# Substitutions in a minibinder against dihydrofolate reductase

The target was a bacterial dihydrofolate reductase: MPVNLIAAMSLNRVIGKDNKIPWKIPGEQKLFQRITEGHSIVMGRKTFESIGHPLPGRTNIVLSNRKGYSIPGCFVINHFSAVMNDAEKKNIFIIGGEKIFELFLPYADQLYLSIIQKEFEGDAYFPAFSTDDFQVLNEEQVDAMIPYRFIHFKRIRTDCVDG

The starting minibinder was: MLSKLPPRDVRRFLVEVMYELFEYARSTKDPEERAEYENLLRLFDEFFLALLEDESPEEEFEELYKAVRNARNPEFVKKYASYLEELLRGQ

A model of the two together, with the target as the first chain:
Amino acid sequence: MPVNLIAAMSLNRVIGKDNKIPWKIPGEQKLFQRITEGHSIVMGRKTFESIGHPLPGRTNIVLSNRKGYSIPGCFVINHFSAVMNDAEKKNIFIIGGEKIFELFLPYADQLYLSIIQKEFEGDAYFPAFSTDDFQVLNEEQVDAMIPYRFIHFKRIRTDCVDG
Amino acid sequence: MLSKLPPRDVRRFLVEVMYELFEYARSTKDPEERAEYENLLRLFDEFFLALLEDESPEEEFEELYKAVRNARNPEFVKKYASYLEELLRGQ
């Protein structure tokens, strides 16, 4: 079962500024919901606090080791390996923020990226990755009020030879 | 003083080690090796999560370093203990 990263980012890979998304693209939010509906979403504590509530129709998982931290409507998990064990059996979507994307990117089987066709100032970034490691499965230019390019990547896996 | 470590370099190292430990624990057929790698992964996980919460992770780092230094596999000790020592000296 794949580990998926899903993000909207600017041309310069900005995903946030001051714990907020610097743009609003309603069609992109619908795409995000359609892709993640019925699956598990995994986020850091600061990302959950920015959203402010559990997202309906998805299993909401927050990764945090804060003692006594609990959120009605969410599963709070305090170790990385529990998320990876779940990914063996079901689709897991990593939805941010920057540090959580960094943690899970090496494991990512698929990336769902909406690339806003502008540069933005920001303080949180989607981690850099080599597109040589991924095959493009689908690509779509969406002509919205703010144009974005949606790309669905699948990691190219090579067999380990005498590791 | 760990709060003064270069956070991006430390996170990159932790992510790489955690990835390797997770893959090793999944792929090994030796239960004692798996248990050791799972314990080390737990300690790296705790250290990473402490950094994520902007906490002072000195206790987590000390526990992690002690476990890595005392690991039974000498190649594992060589690979990871040296890097953790460099992080301490880089302060």

All structures and binding outcomes here were estimated by computation, and none has been measured.

## Trial 1: V15T + E53D

With V15T + E53D, the target was predicted to be held more weakly. No reliable bound structure emerged. On binder helix 1, V15 had rested against target E102, L103 and P106, while E53 on helix 2 had formed salt bridges with target R45 and R66 and a hydrogen bond to S64. Threonine adds polarity and aspartate shortens the acid's reach, so either could have been responsible.

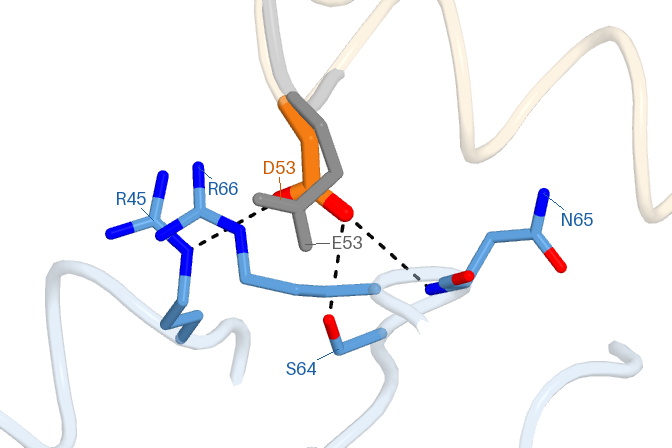
E53D beside target R45, S64, N65 and R66, with the old side chain gray, the new one orange and target residues blue. These views use one predicted model apiece and draw its polar contacts as dashes; the description keeps to bonds found in a majority of the models.

## Trial 2: M18A + A50Q + E53Y

M18A + A50Q + E53Y greatly loosened the predicted grip, again leaving no trustworthy pose. Binder M18 had lain against target F80 and L103, whereas A50 only grazed target N65. Losing methionine's hydrophobic bulk and the charge of binder E53 were both plausible causes.

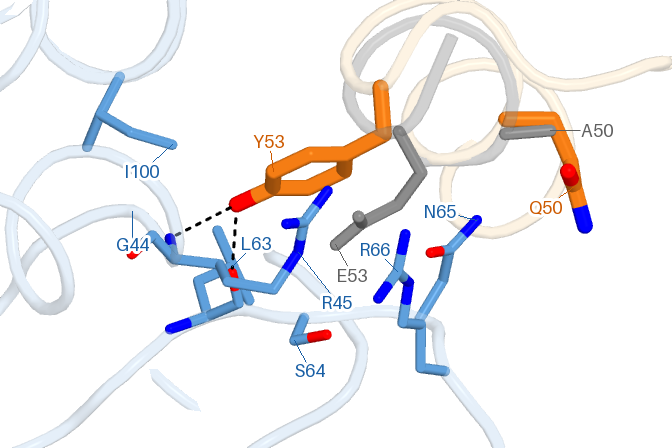
E53Y and A50Q near target R45, S64, N65 and R66.

## Trial 3: E46K

The E46K variant was computed to be beneficial and became the best design so far. This residue on binder helix 2 only brushed target N65, before and after. The charge reversal may have mattered, but the contacts did not explain the gain.

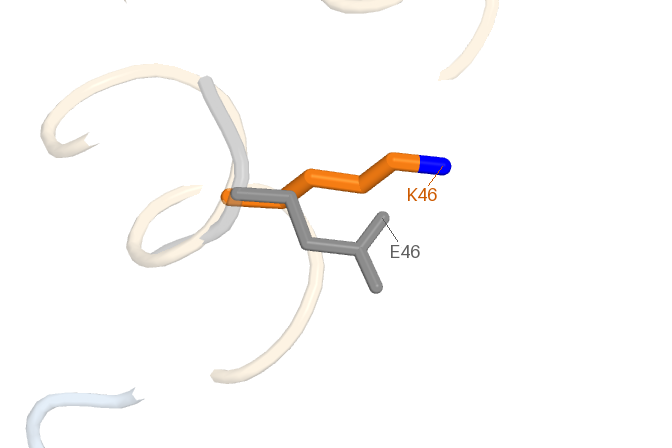
E46K, with no target residue close enough to draw.

## Trial 4: F22W

Adopting F22W was expected to weaken the hold, so phenylalanine stayed. On binder helix 1, F22 had contacted target M84 and Y107. Tryptophan kept M84, reached S81 and E88 and hydrogen-bonded to N85, but left Y107. Binder Y19 also lost its backbone hydrogen bond to target Y107, and binder R11 its salt bridge to target E98, suggesting that the larger ring disturbed the helix's seating.

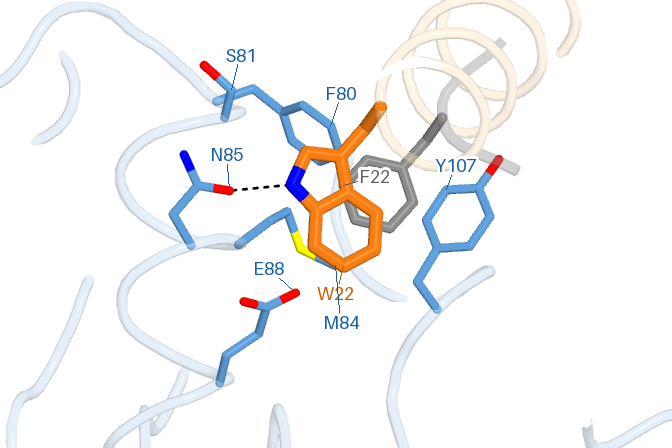
F22W among target S81, M84, N85, E88 and Y107.

## Trial 5: V15I + D45E + L52A

V15I + D45E + L52A tightened the modelled grip greatly, and all three were carried forward. Binder D45, on helix 2, had touched target H79 and F80 and hydrogen-bonded to the F80 backbone. The longer glutamate kept these contacts and added hydrogen bonds to the backbone and side chain of target S81. Binder I15 retained target E102 and L103 but left P106, while A52 stayed against target K99 and gave up I100.

Binder Y19 also gained contact with target F80 and a hydrogen bond to the L103 backbone, although binder R8 and R11 lost salt bridges to target E98. The extra reach of E45 is an attractive explanation, but no substitution was tested alone.

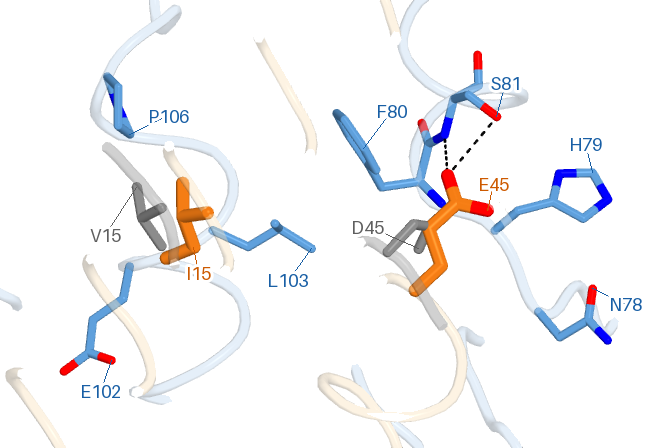
D45E and V15I near target H79, F80, S81, E102 and L103.

## Trial 6: R26K

R26K was judged inconsequential for predicted binding and was not retained. Both arginine and lysine on binder helix 1 formed a salt bridge with target E88, so either positive group seemed adequate.

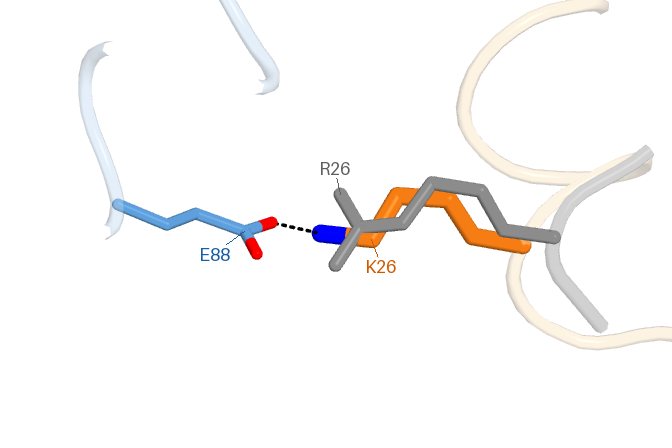
R26K beside target E88.

## Trial 7: R11H

With R11H, a weaker hold was predicted, and arginine was kept. Binder R11 had lain along target K99, despite their like charges, and formed a salt bridge with target E102. Histidine, shorter and mostly neutral, still touched K99 but lost that bridge. Binder D54 also lost its bridge to target K99, and these losses probably outweighed a new contact between binder F48 and the same lysine.

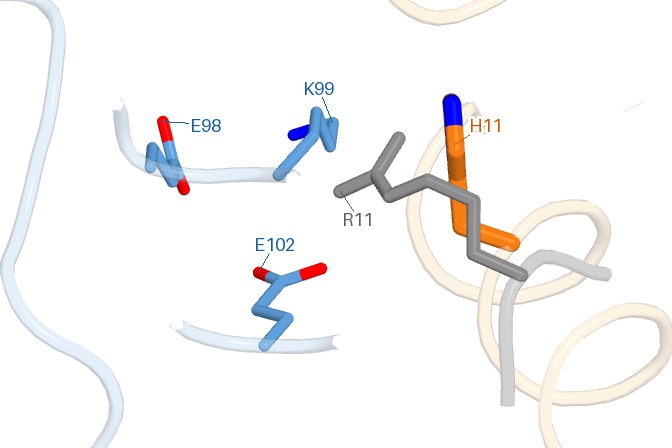
R11H near target E98, K99 and E102.

## Trial 8: F22W + S56D

F22W + S56D strengthened the computed grip, giving a new best design so far. Binder F22 had by now been touching target S81 and M84. Tryptophan kept both, added Y107 and hydrogen-bonded to N85, while binder R8 regained its salt bridge to target E98. Binder loop residue 56 made no lasting target contact as serine or aspartate.

Unlike in trial 4, the indole gained Y107 instead of losing it. The substitutions from trial 5 may have accommodated it, although a contribution from S56D could not be excluded.

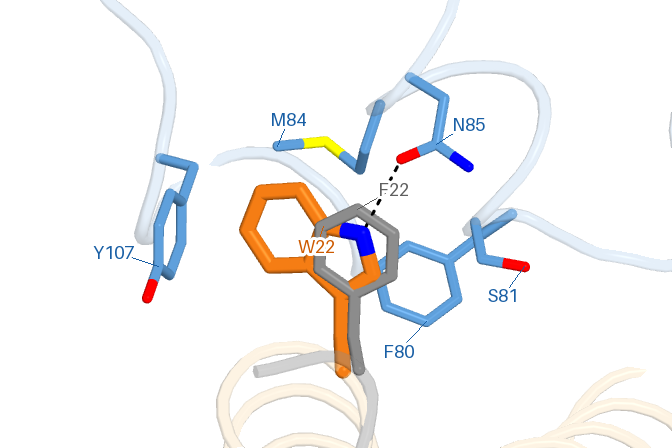
F22W among target F80, S81, M84, N85 and Y107.

## Trial 9: L87I

The L87I variant made essentially no difference to predicted binding and was set aside. Neither side chain at this position on binder helix 4 stayed in contact with the target.

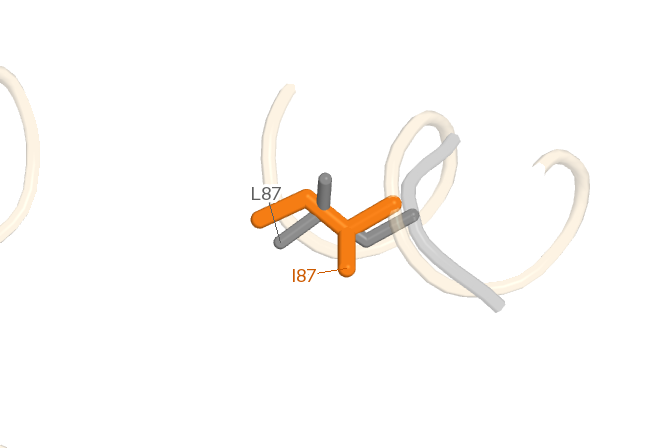
L87I, with no target residue near enough to show.

## Trial 10: Y19A + E45N + E53W

With Y19A + E45N + E53W, the target was expected to be held far more weakly, and no dependable complex was obtained. Binder Y19 had covered target F80, M84, P106 and Y107, and binder E45 had hydrogen-bonded to target F80 and S81. Binder E53 had paired with target R45 and hydrogen-bonded to S64 and the N65 backbone. Removing a ring, shortening and neutralizing one acid and replacing another with an indole changed too much at once to apportion the loss.

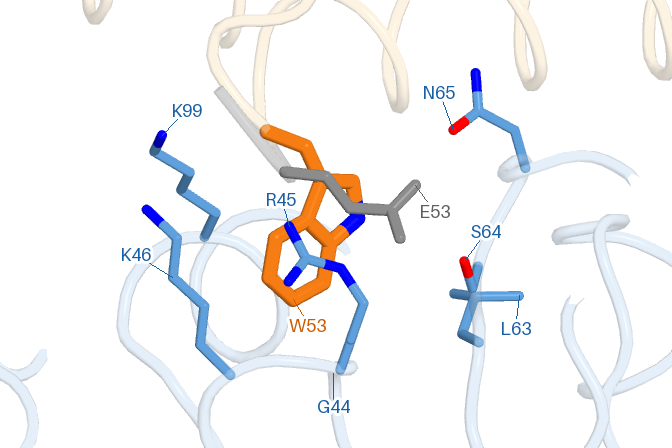
E53W near target R45, K46, S64 and N65.

## Trial 11: L49I + A50H + E53L

L49I + A50H + E53L loosened the modelled grip sharply. On binder helix 2, I49 preserved leucine's contacts with target S64, N65 and N78, and H50 settled against N65. Binder L53 still touched target R45 but lost the salt bridge and the hydrogen bonds to S64 and N65. Binder D54 also lost its bridge to target K99, and binder E60 its hydrogen bond to target N65. The missing carboxylate at 53 was the likeliest cause, though it was not isolated.

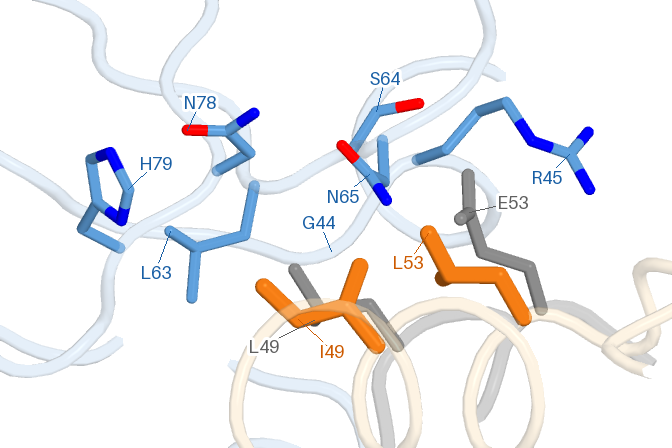
E53L and L49I near target R45, S64, N65 and N78.

## Trial 12: L49F + A52V + E55D

The L49F + A52V + E55D variant came out about level in predicted binding and was not adopted. Binder F49 kept target N65 and N78, exchanging S64 for the hydrophobic L63 and L103, and V52 touched target K99 as alanine had. In the binder loop, E55 had bridged target R45 and R66, but the shorter aspartate reached only R66. Gains and losses may have cancelled.

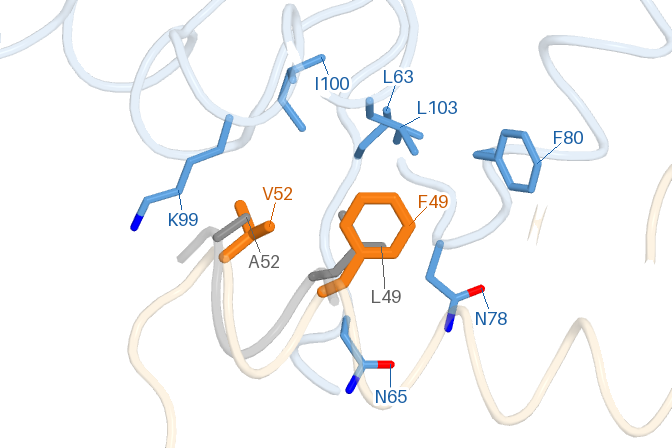
L49F and A52V near target L63, N65, N78, K99 and L103.

## Trial 13: R26K

With R26K, now alongside binder W22, the target was predicted to be held about equally tightly. Lysine again preserved the salt bridge to target E88, and arginine remained.

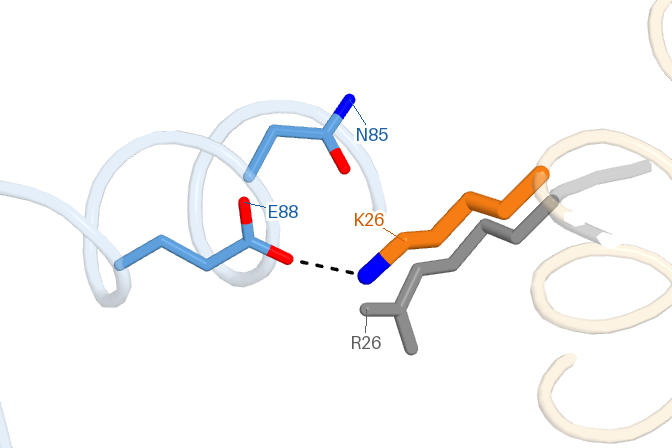
R26K near target N85 and E88.

## Trial 14: R42D + Y83G

R42D + Y83G left the computed grip much as it was, and neither was kept. On binder helix 2, R42 had made no persistent target contact, whereas aspartate touched and hydrogen-bonded to target H79. Position 83 on binder helix 4 stayed clear of the target. Glycine tends to destabilize helices and might have masked a gain, but the contacts could not settle this.

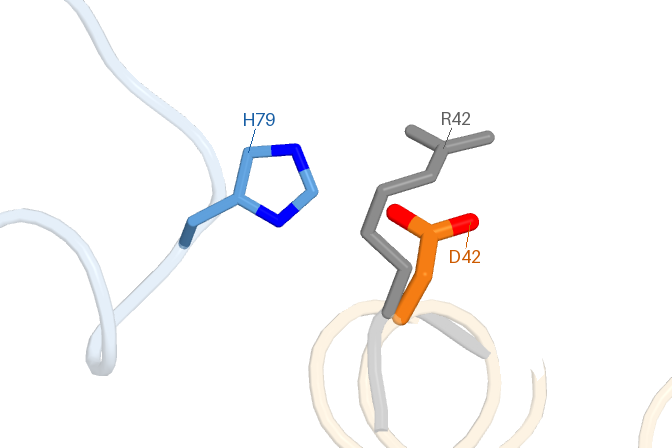
R42D beside target H79.

## Trial 15: E23D + D54F

The E23D + D54F variant was predicted to be detrimental and was dropped. Shortening E23 on binder helix 1 removed its hydrogen bond to target Y107. In the binder loop, D54 had formed salt bridges with target K46 and K99; phenylalanine lay against both lysines but could not pair with their charges. Either loss could have weakened the interface.

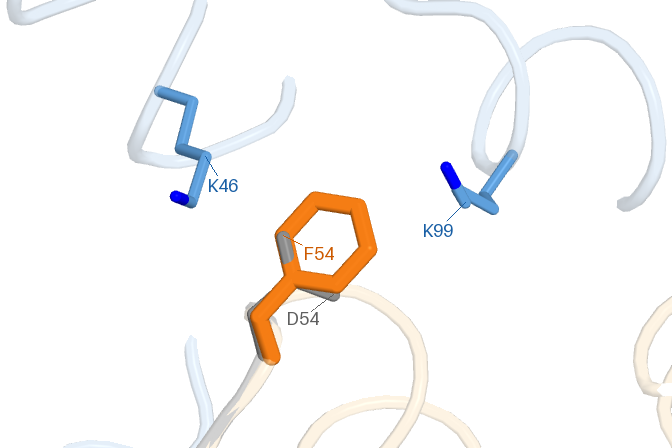
D54F near target K46 and K99.

## What the target wants from a binder

The best design overall came from trial 8 and carried V15I + F22W + D45E + E46K + L52A + S56D. It was predicted to bind far better than the start, with a confidently modelled interface.

Its sequence was: MLSKLPPRDVRRFLIEVMYELWEYARSTKDPEERAEYENLLRLFEKFFLALAEDEDPEEEFEELYKAVRNARNPEFVKKYASYLEELLRGQ

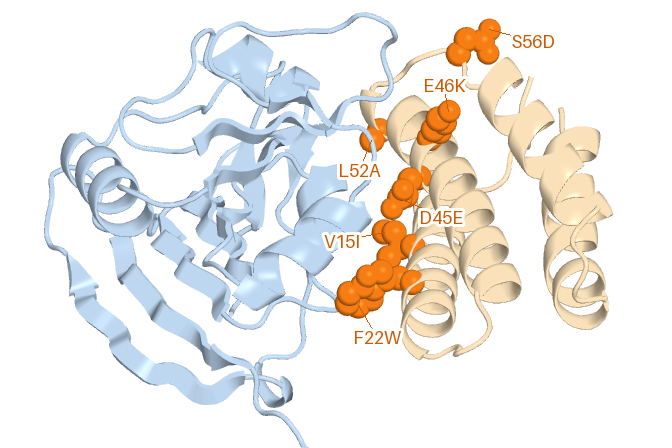
The whole final complex, with the target pale blue, the binder pale orange and side chains that differ from the start as orange spheres.

The predictions favored hydrophobic and aromatic side chains at binder I15, M18, Y19, W22 and F48, covering the target surface formed by F80, M84, L103, P106 and Y107. Tryptophan at 22 was favored only in the later background, together with S56D. Binder positions 49 and 52 appeared to tolerate different hydrophobic sizes.

Around this patch, the models favored matched charges and hydrogen bonds. Binder R8 and R11 faced target E98 and E102, and arginine or lysine at binder 26 met target E88. Binder E45 reached target F80 and S81, and binder E23 reached target Y107. The acidic binder stretch E53, D54 and E55 complemented target R45, K46, R66 and K99. Lysine was preferred to glutamate at binder 46, without a clear structural reason.

The predictions argued against histidine at binder 11 and, less directly, against trimming M18 or Y19 to alanine, shortening E23 or removing the charge of D54. Above all, they favored keeping binder E53: every variant that replaced it fared worse, although each carried other substitutions too.